Side-chain requirements of a minibinder directed at ribosomal protein uL23

The starting design is a helical minibinder of 67 residues, modelled with its second helix lying against the large ribosomal subunit protein uL23 from Bacillota. All structures and binding effects described here come from computation, not from measurement.

Target sequence: MHYGDIIIAPLITEKASVAASDGKTYVFKCNKNANKFQIKDAVEKAFNVKVAKITTLNTKAKDRRVGRYTGKTKTFKKAYVTLVDGDKIEL

Starting binder sequence: SREVRRVIRRARRTLRRYRGSEDKLESLMMLKYRKNYLIKLAREGASEREIRRAMREVRRLIRRIRQ

Folding the sequences together gives this model.
């Protein structure tokens, strides 16, 4: 799995801001097949930071209505990535 | 390649120009991630198809940020 396929998007919206309230935890939407070590490496390399802790969970598919048809939402892995004290993602 | 370097430079300029724009924070984070991915692919000699796909993603983010 390539580095660029690991992180899909940051989740720094209203839903994710609670997890980021400590100022050092960031939430990412990740490939469902990525493991914690791949996510850690991707975040550290892309943002030049050190990761202290990662917690992950896989989202569950939900029924979704599209017109008269019902389908399922796509699944992804949500990663809560805590940086070491003093580090932050800078742009 | 020349095209890849140009895309990377545009990404860097975009990051500098819009740094601090809170409404663009998610796109800026992804632009940095995708730019560094493109650099990695170019360094590793990845296939032309992968490099073109990565460049398209970087350009899309630049357009979104600059709109």
């Amino acid at each position: 799995m390539h580095y660029g396929d690991i992180i899909i998007a940051p989740l720094i919206t209203e839903k994710a801001s609670v997890a980021a309230s400590d100022g050092k935890t960031y939430v990412f939407k990740c490939n469902k097949n990525a493991n914690k070590f791949q996510i850690k490496d991707a975040v550290e390399k892309a943002f030049n930071v050190k990761v202290a802790k990662i917690t992950t969970l896989n989202t569950k598919a939900k029924d979704r209505r599209v017109g008269r048809y019902t389908g399922k939402t796509k699944t992804f892995k949500k990663a809560y990535v805590t940086l070491v004290d003093g580090d932050k993602i800078e742009l | 390649s020349r095209e890849v370097r140009r895309v990377i430079r545009r990404a860097r300029r975009t990051l500098r120009r819009y740094r601090g724009s809170e409404d663009k924070l998610e796109s800026l984070m992804m632009l940095k991630y995708r730019k560094n991915y493109l650099i990695k692919l170019a360094r590793e000699g990845a296939s032309e198809r992968e490099i073109r796909r990565a460049m398209r993603e970087v350009r899309r983010l630049i357009r979104r940020i600059r709109q």

Binder residues Leu25, Glu26, Met29 and Met30 cover a nonpolar patch that includes target Ile8, Ala9, Pro10, Ile12 and Phe28. Binder Arg19, Leu28, Met29 and Lys32 gather around the target's last residue, Leu91. Further along the helix, binder Tyr33, Arg34, Tyr37 and Lys40 meet the target's N-terminal loop, while binder Asn36 hydrogen-bonds to the backbone of target Ala46. Each mutant is made from, and compared with, the best binder so far, called the incumbent.

1. The first mutant has alanine in place of Glu26 and arginine in place of Lys40. The glutamate lies against target Pro10 and Ile12 and hydrogen-bonds to the Ile12 backbone; the lysine rests on target Tyr3. Predicted binding is improved, and both mutations are carried forward. Alanine keeps the packing without the hydrogen bond, arginine turns to target Lys45, and binder Glu50 reaches target His2. Removing a charge from a nonpolar patch may help, although neither mutation is tested alone.

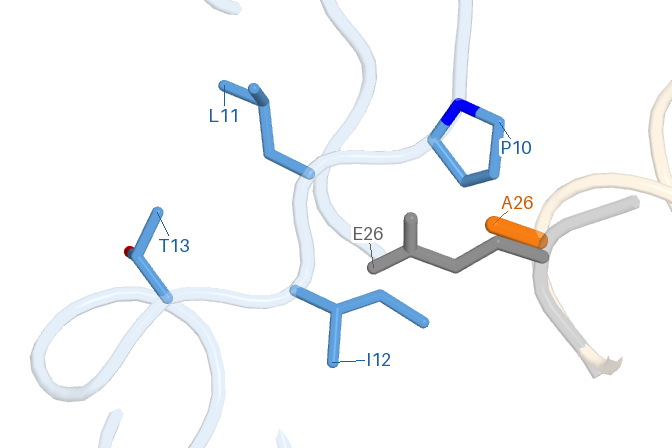
Alanine in place of Glu26, with the old side chain gray, the new one orange, and target Pro10, Leu11, Ile12 and Thr13 blue. The close-ups each come from a single predicted structure, whose polar contacts are dashed; some don't hold up in repeat predictions, and the text doesn't count them.

2. Isoleucine in place of Gly20, a loop residue with no persistent target contact, accompanies histidine in place of Tyr37, which covers target His2, Tyr3 and Gly4. The mutant ranks far worse. Histidine loses His2 but keeps the other contacts and hydrogen-bonds to the Gly4 backbone. The cost could lie in the smaller ring or in forcing a branched residue into a glycine's loop position.

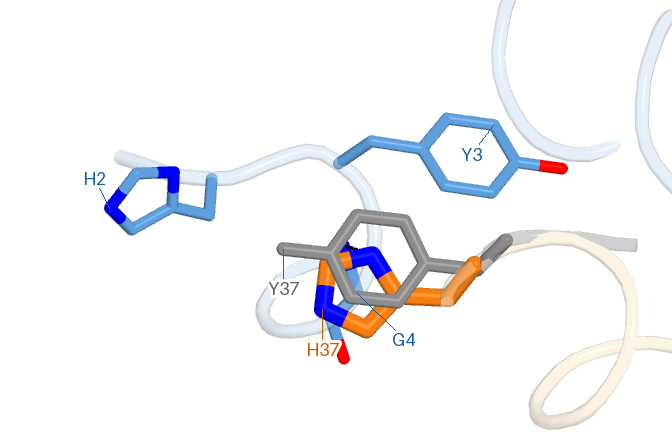
Histidine in place of Tyr37, beside target His2, Tyr3 and Gly4.

3. This mutant carries arginine in place of Tyr33 and tyrosine in place of Arg53. Tyr33 sits among target Tyr3, Gly4, Ile7, Ala46 and Phe47, hydrogen-bonding to the Tyr3 and Ile7 backbones; Arg53 forms a salt bridge with target Asp5. Predicted binding is greatly reduced. The binder can no longer be placed reliably, plausibly because a largely nonpolar pocket receives a charge while the salt bridge is also removed.

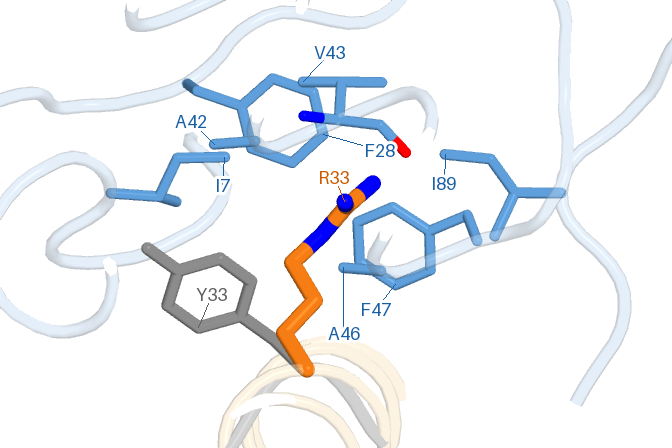
Arginine in place of Tyr33, overlaid on the incumbent's pose, with target residues including Ile7, Ala46 and Phe47.

4. Asparagine stands in place of Lys32, which lies along target Phe47 and Leu91 and hydrogen-bonds to the backbone of target Glu90. This mutant comes out far behind in the prediction. Asparagine only grazes those residues and target Ala46, suggesting that it is too short and polar to cover this surface.

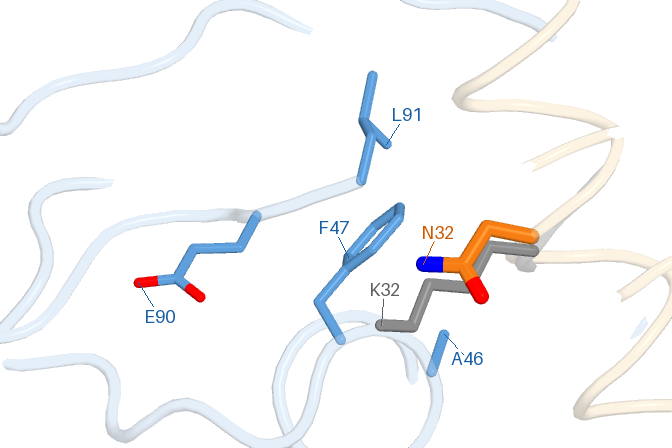
Asparagine in place of Lys32, near target Ala46, Phe47, Glu90 and Leu91.

5. Leucine in place of Lys32 alters the same contact with target Phe47, Glu90 and Leu91. Predicted binding is essentially unchanged, and lysine stays. Leucine retains the packing against Phe47 and Leu91 without the hydrogen bond, while binder Met29 loses target Leu91 and binder Glu50 loses target His2. Much of lysine's value therefore seems to lie in its hydrocarbon stem.

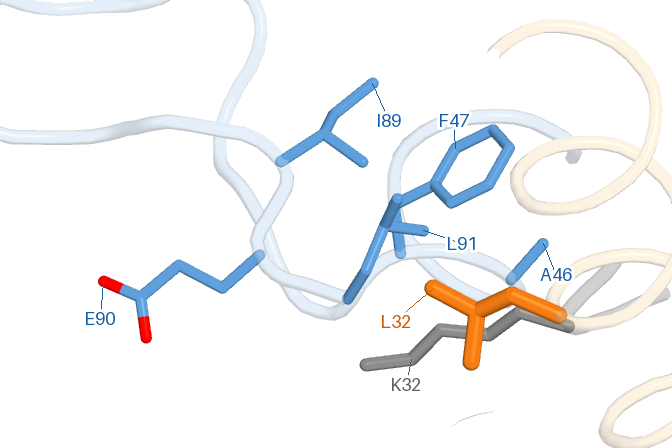
Leucine in place of Lys32, with target Phe47, Glu90, Leu91 and their neighbours.

6. Leucine in place of Met30 is combined with asparagine in place of Tyr33. The methionine spans target Ile7 through Pro10, and the tyrosine bridges the target's N-terminal loop and its helix at Ala46. The pair is expected to reduce affinity sharply. No dependable pose emerges; asparagine probably leaves the tyrosine's pocket underfilled, though leucine may share the blame.

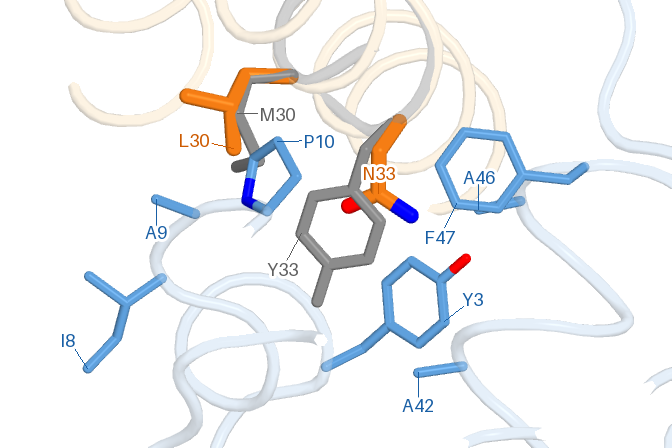
Asparagine in place of Tyr33 and leucine in place of Met30, overlaid on the incumbent's pose near target Tyr3, Pro10 and Phe47.

7. Glycine is put in place of the binder's own Ala46, a loop residue that makes no lasting contact with the target. The mutant ranks about level and is not adopted. Glycine likewise stays clear of the target, which probably explains the indifference, although binder Ala26 loses touch with target Ile12.

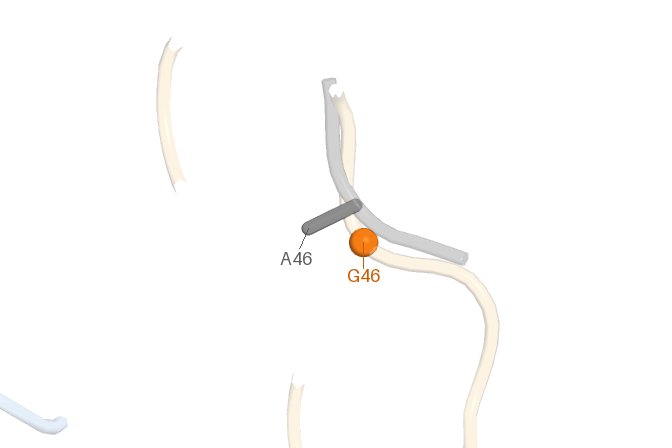
Glycine in place of binder Ala46, with no target residue near enough to draw.

8. The next mutation is tryptophan in place of Arg34, which hydrogen-bonds to the backbone of target Gly4. It is expected to enhance affinity, and the mutant becomes the incumbent. Tryptophan rests against Gly4, while binder Ala26 loses target Ile12. Glycine leaves its backbone exposed, and a broad ring covering it may be worth more than a hydrogen bond for which water competes.

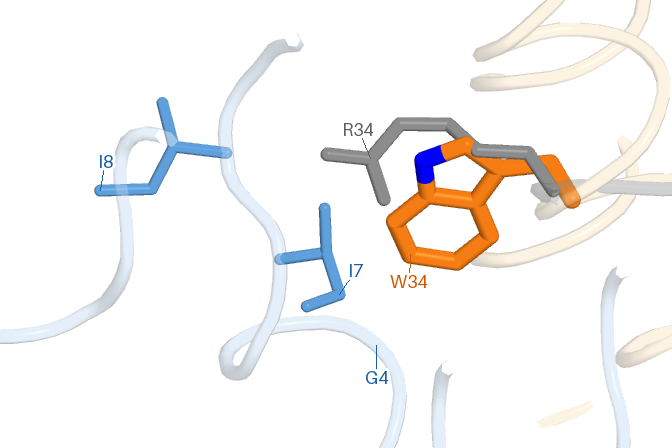
Tryptophan in place of Arg34, beside target Gly4, Ile7 and Ile8.

9. Isoleucine in place of Met30 comes with threonine in place of Asn36. The methionine covers target Ile7 through Pro10, and the asparagine bonds to the backbone of target Ala46. The result ranks far worse. Threonine preserves that hydrogen bond, but isoleucine reaches only target Ala9 and Pro10. Lost coverage is one likely cause; both new residues are also β-branched, which helices tend to disfavor.

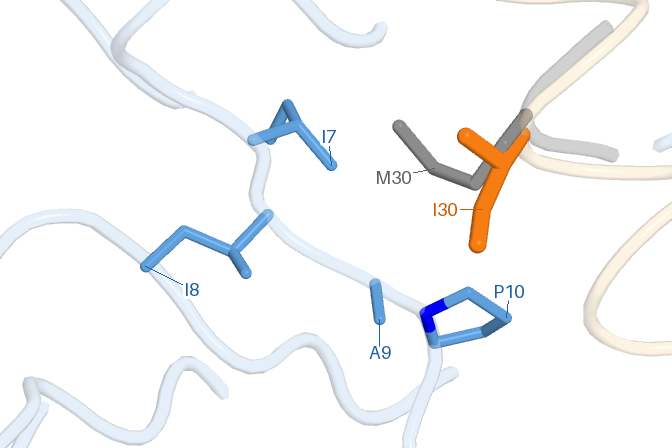
Isoleucine in place of Met30, alongside target Ile7, Ile8, Ala9 and Pro10.

10. Aspartate in place of Ser27, which has no regular target partner, is paired with phenylalanine in place of Tyr37, which covers target His2, Tyr3 and Gly4 and hydrogen-bonds to His2. Predicted binding is about the same, so the incumbent stands. Phenylalanine keeps Tyr3 and Gly4, and binder Arg19 gains contact with target Leu91. The tyrosine's hydroxyl appears dispensable here.

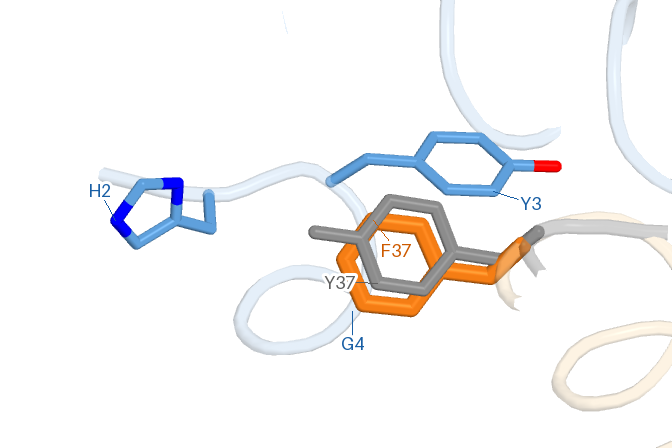
Phenylalanine in place of Tyr37, near target His2, Tyr3 and Gly4.

11. Histidine in place of Tyr37 is now made alone, again altering the contact with target His2, Tyr3 and Gly4. The prediction is roughly a tie, and tyrosine is retained. Histidine lies against Tyr3 only, which apparently suffices. This casts suspicion on binder Ile20 in the second mutant, although the binder has since acquired Trp34, so the comparison is imperfect.

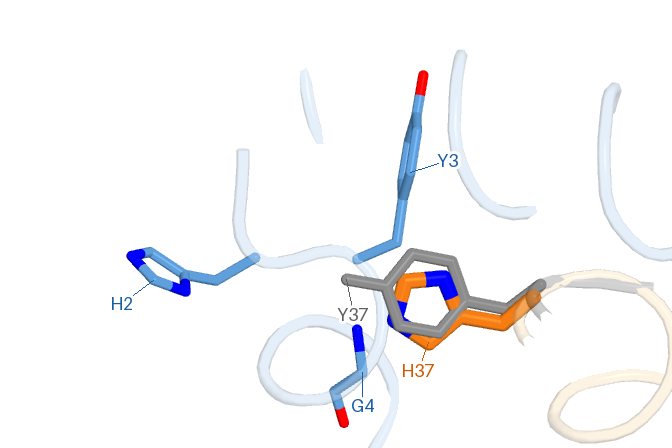
Histidine in place of Tyr37, shown with target His2, Tyr3 and Gly4.

12. This mutant has tyrosine in place of Leu28, which just brushes target Leu91, and methionine in place of Arg40, which lies against the similarly charged target Lys45. Predicted binding is effectively unchanged, and neither mutation is kept. Tyrosine remains marginal, while methionine moves to target Tyr3. Binder Tyr18 gains target Leu91, but binder Leu25 and Met29 lose target Val18, perhaps offsetting any relief of charge repulsion.

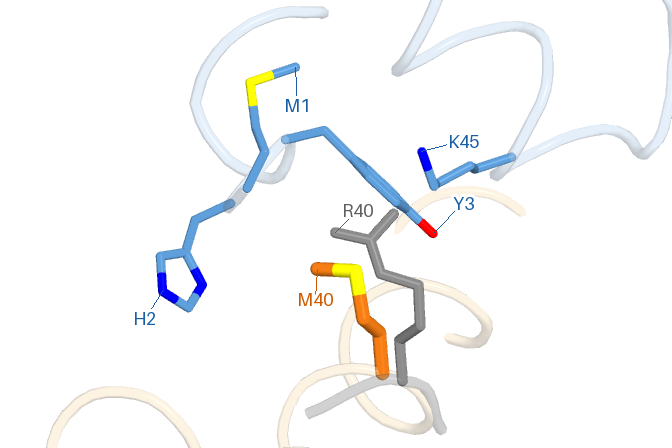
Methionine in place of Arg40, with target Met1, His2, Tyr3 and Lys45.

13. Glutamate in place of Leu25, which touches target Ile12 and Val18, is joined by asparagine in place of Ala26, which touches target Pro10. The mutant comes out behind in the prediction. Glutamate merely skims target Leu91, asparagine meets Pro10 and Ile12, and the contacts of binder Met29 and Tyr33 shift. Added polarity beside this nonpolar patch may be the cost.

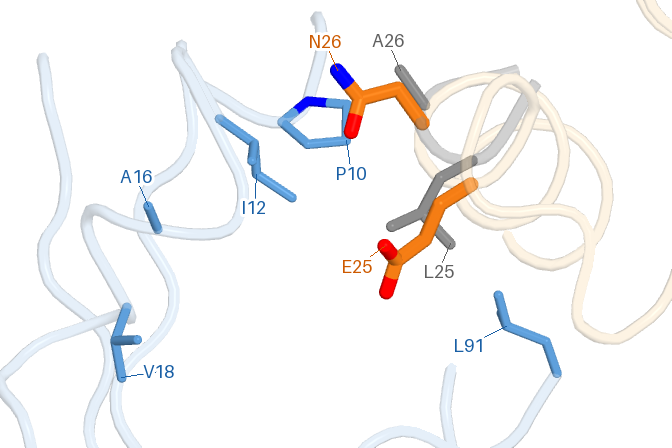
Glutamate in place of Leu25 and asparagine in place of Ala26, near target Pro10, Ile12, Val18 and Leu91.

14. Isoleucine in place of Leu28, at the fringe of target Leu91, accompanies aspartate in place of Asn36, the hydrogen-bond partner of target Ala46. Predicted binding is strongly reduced. Both new residues lie against those respective partners, but the hydrogen bond is gone, presumably because aspartate cannot donate to a backbone carbonyl. Binder Lys32 also loses target Leu91, and binder Leu25 trades target Ile12 for Ser17, so the cause may be shared.

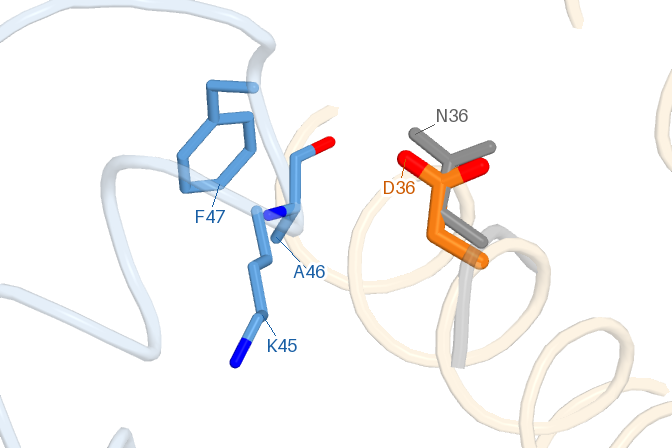
Aspartate in place of Asn36, beside target Lys45, Ala46 and Phe47.

15. Threonine in place of Lys32 is combined with arginine in place of Tyr33. The lysine engages target Phe47, Glu90 and Leu91, and the tyrosine target Tyr3, Gly4, Ile7 and Ala46. The mutant ranks far worse. Its position on the target is too uncertain to assign contacts, as with the earlier replacements of Tyr33, which points to an anchoring role for that ring.

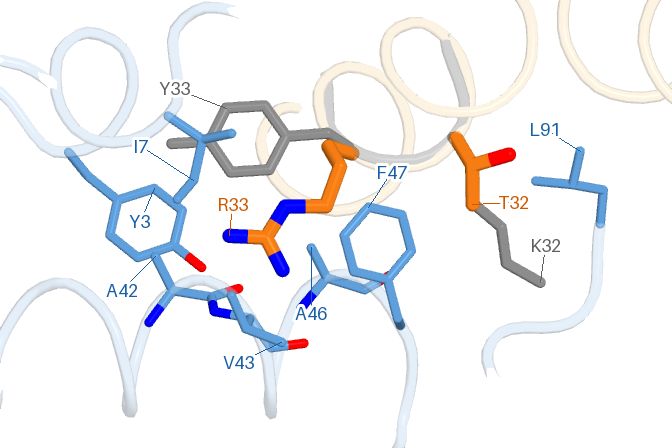
Arginine in place of Tyr33 and threonine in place of Lys32, overlaid on the incumbent's pose near target Tyr3, Ile7, Phe47 and Leu91.

16. Here histidine is in place of Asn36, which bonds to the backbone of target Ala46, and glutamine is in place of Arg53, which hydrogen-bonds to target His2 and pairs with target Asp5. Together they are expected to reduce affinity. Histidine leans on target Lys45 and Ala46 without the hydrogen bond, binder Arg40 leaves Lys45, and glutamine finds no stable partner. Lost polar interactions at either site could be responsible.

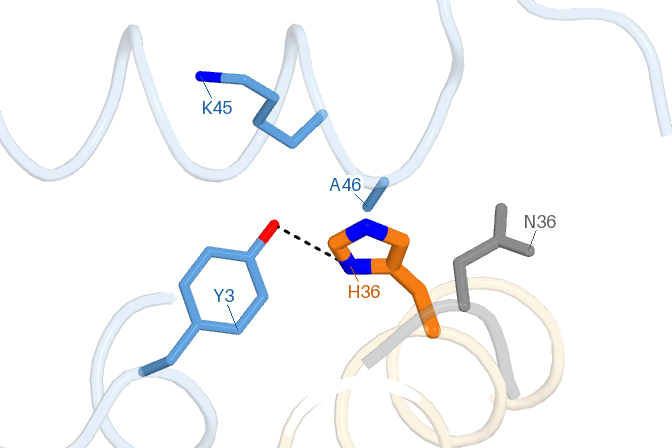
Histidine in place of Asn36, with target Tyr3, Lys45 and Ala46.

17. Threonine in place of Leu25, which contacts target Ile12 and Val18, is paired with leucine in place of Arg40, which contacts target Lys45. This mutant comes out ahead in the prediction and becomes the incumbent. Threonine only brushes target Leu91, leucine settles on target Tyr3, and binder Tyr33 gains hydrogen bonds to target Tyr3 and Gly4 and contact with target Phe47. Exchanging charge repulsion for nonpolar packing may help, but the mutant with methionine at position 40 only tied, so leucine cannot be credited alone.

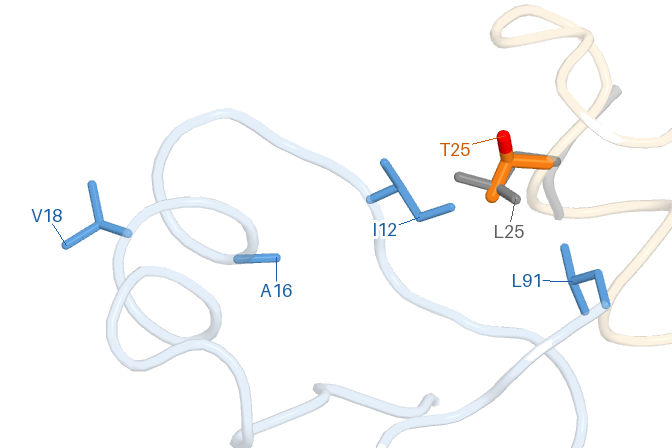
Threonine in place of Leu25, near target Ile12, Ala16, Val18 and Leu91.

18. Asparagine in place of Lys32, the partner of target Phe47, Glu90 and Leu91, now comes with isoleucine in place of Leu40, which rests on target Tyr3. Predicted binding is much reduced. Isoleucine keeps its contact, but asparagine hardly reaches the target, and binder Tyr33 and Tyr37 lose hydrogen bonds to the target's N-terminal loop. Given the fourth mutant, asparagine is the likelier cause.

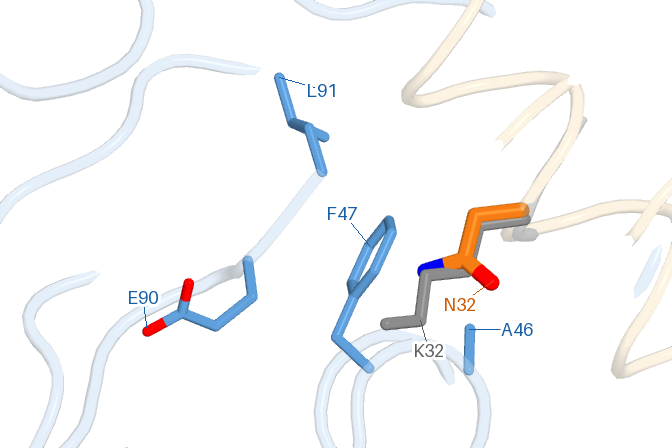
Asparagine in place of Lys32, beside target Ala46, Phe47 and Glu90.

19. Tyrosine is put in place of Trp34, which covers target Gly4. The mutant falls far behind in the prediction. Tyrosine makes no sustained target contact, binder Tyr33 loses hydrogen bonds to target Tyr3 and Gly4, and binder Tyr37 loses its packing against target His2. New interactions of binder Arg10 with target Gly4 and Asp5 do not compensate, suggesting that the larger ring helps seat this loop.

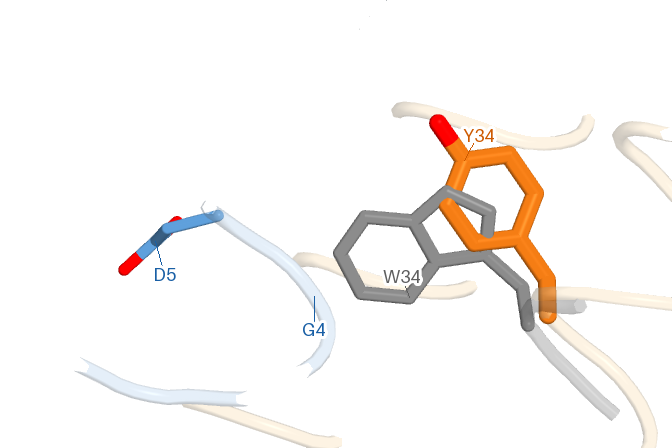
Tyrosine in place of Trp34, with target Gly4 and Asp5.

The best design overall is the seventeenth mutant, which ranks far better than the start and has a confidently predicted interface. It carries threonine in place of Leu25, alanine in place of Glu26, tryptophan in place of Arg34 and leucine in place of Lys40.

Final binder sequence: SREVRRVIRRARRTLRRYRGSEDKTASLMMLKYWKNYLILLAREGASEREIRRAMREVRRLIRRIRQ

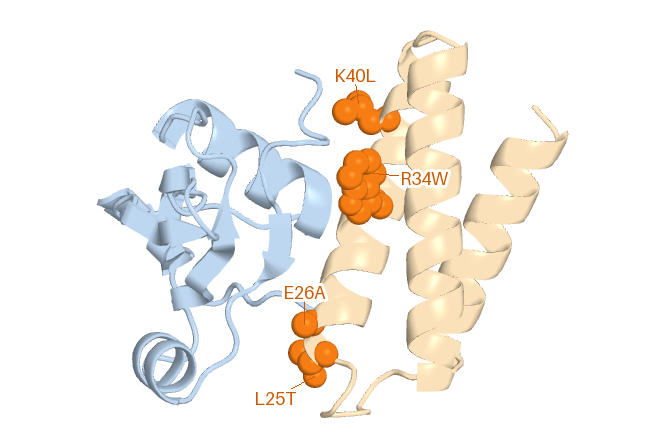
The final complex, with the target pale blue, the binder pale orange and the side chains that differ from the start as orange spheres.

The predictions favor a binder whose interface is carried by the middle of one helix. Binder Met29 and Met30 spread long, flexible nonpolar chains over the target strand around Pro10. Binder position 32 needs enough hydrocarbon to reach target Phe47 and Leu91, which lysine or leucine supplies. Binder Tyr33 combines ring packing with backbone hydrogen bonds and appears central, though it is never mutated alone. At binder position 34, tryptophan over target Gly4 is preferred to arginine or tyrosine, and is the only gain isolated to a single mutation.

Around this core, the favored binder has a hydrogen-bond donor, Asn36, facing target Ala46, and a positive charge, Arg53, facing target Asp5. It also has small residues at positions 25 and 26 and a nonpolar one at 40, although these preferences all rest on paired mutations. Binder position 37 accepts several aromatic rings against target Tyr3. The predictions argue against short polar residues at binder position 32 and against giving up Tyr33 or Trp34. More tentatively, they discourage β-branching at positions 30 and 36, acidic residues at 25 and 36, and a bulky replacement for the binder's loop residue Gly20.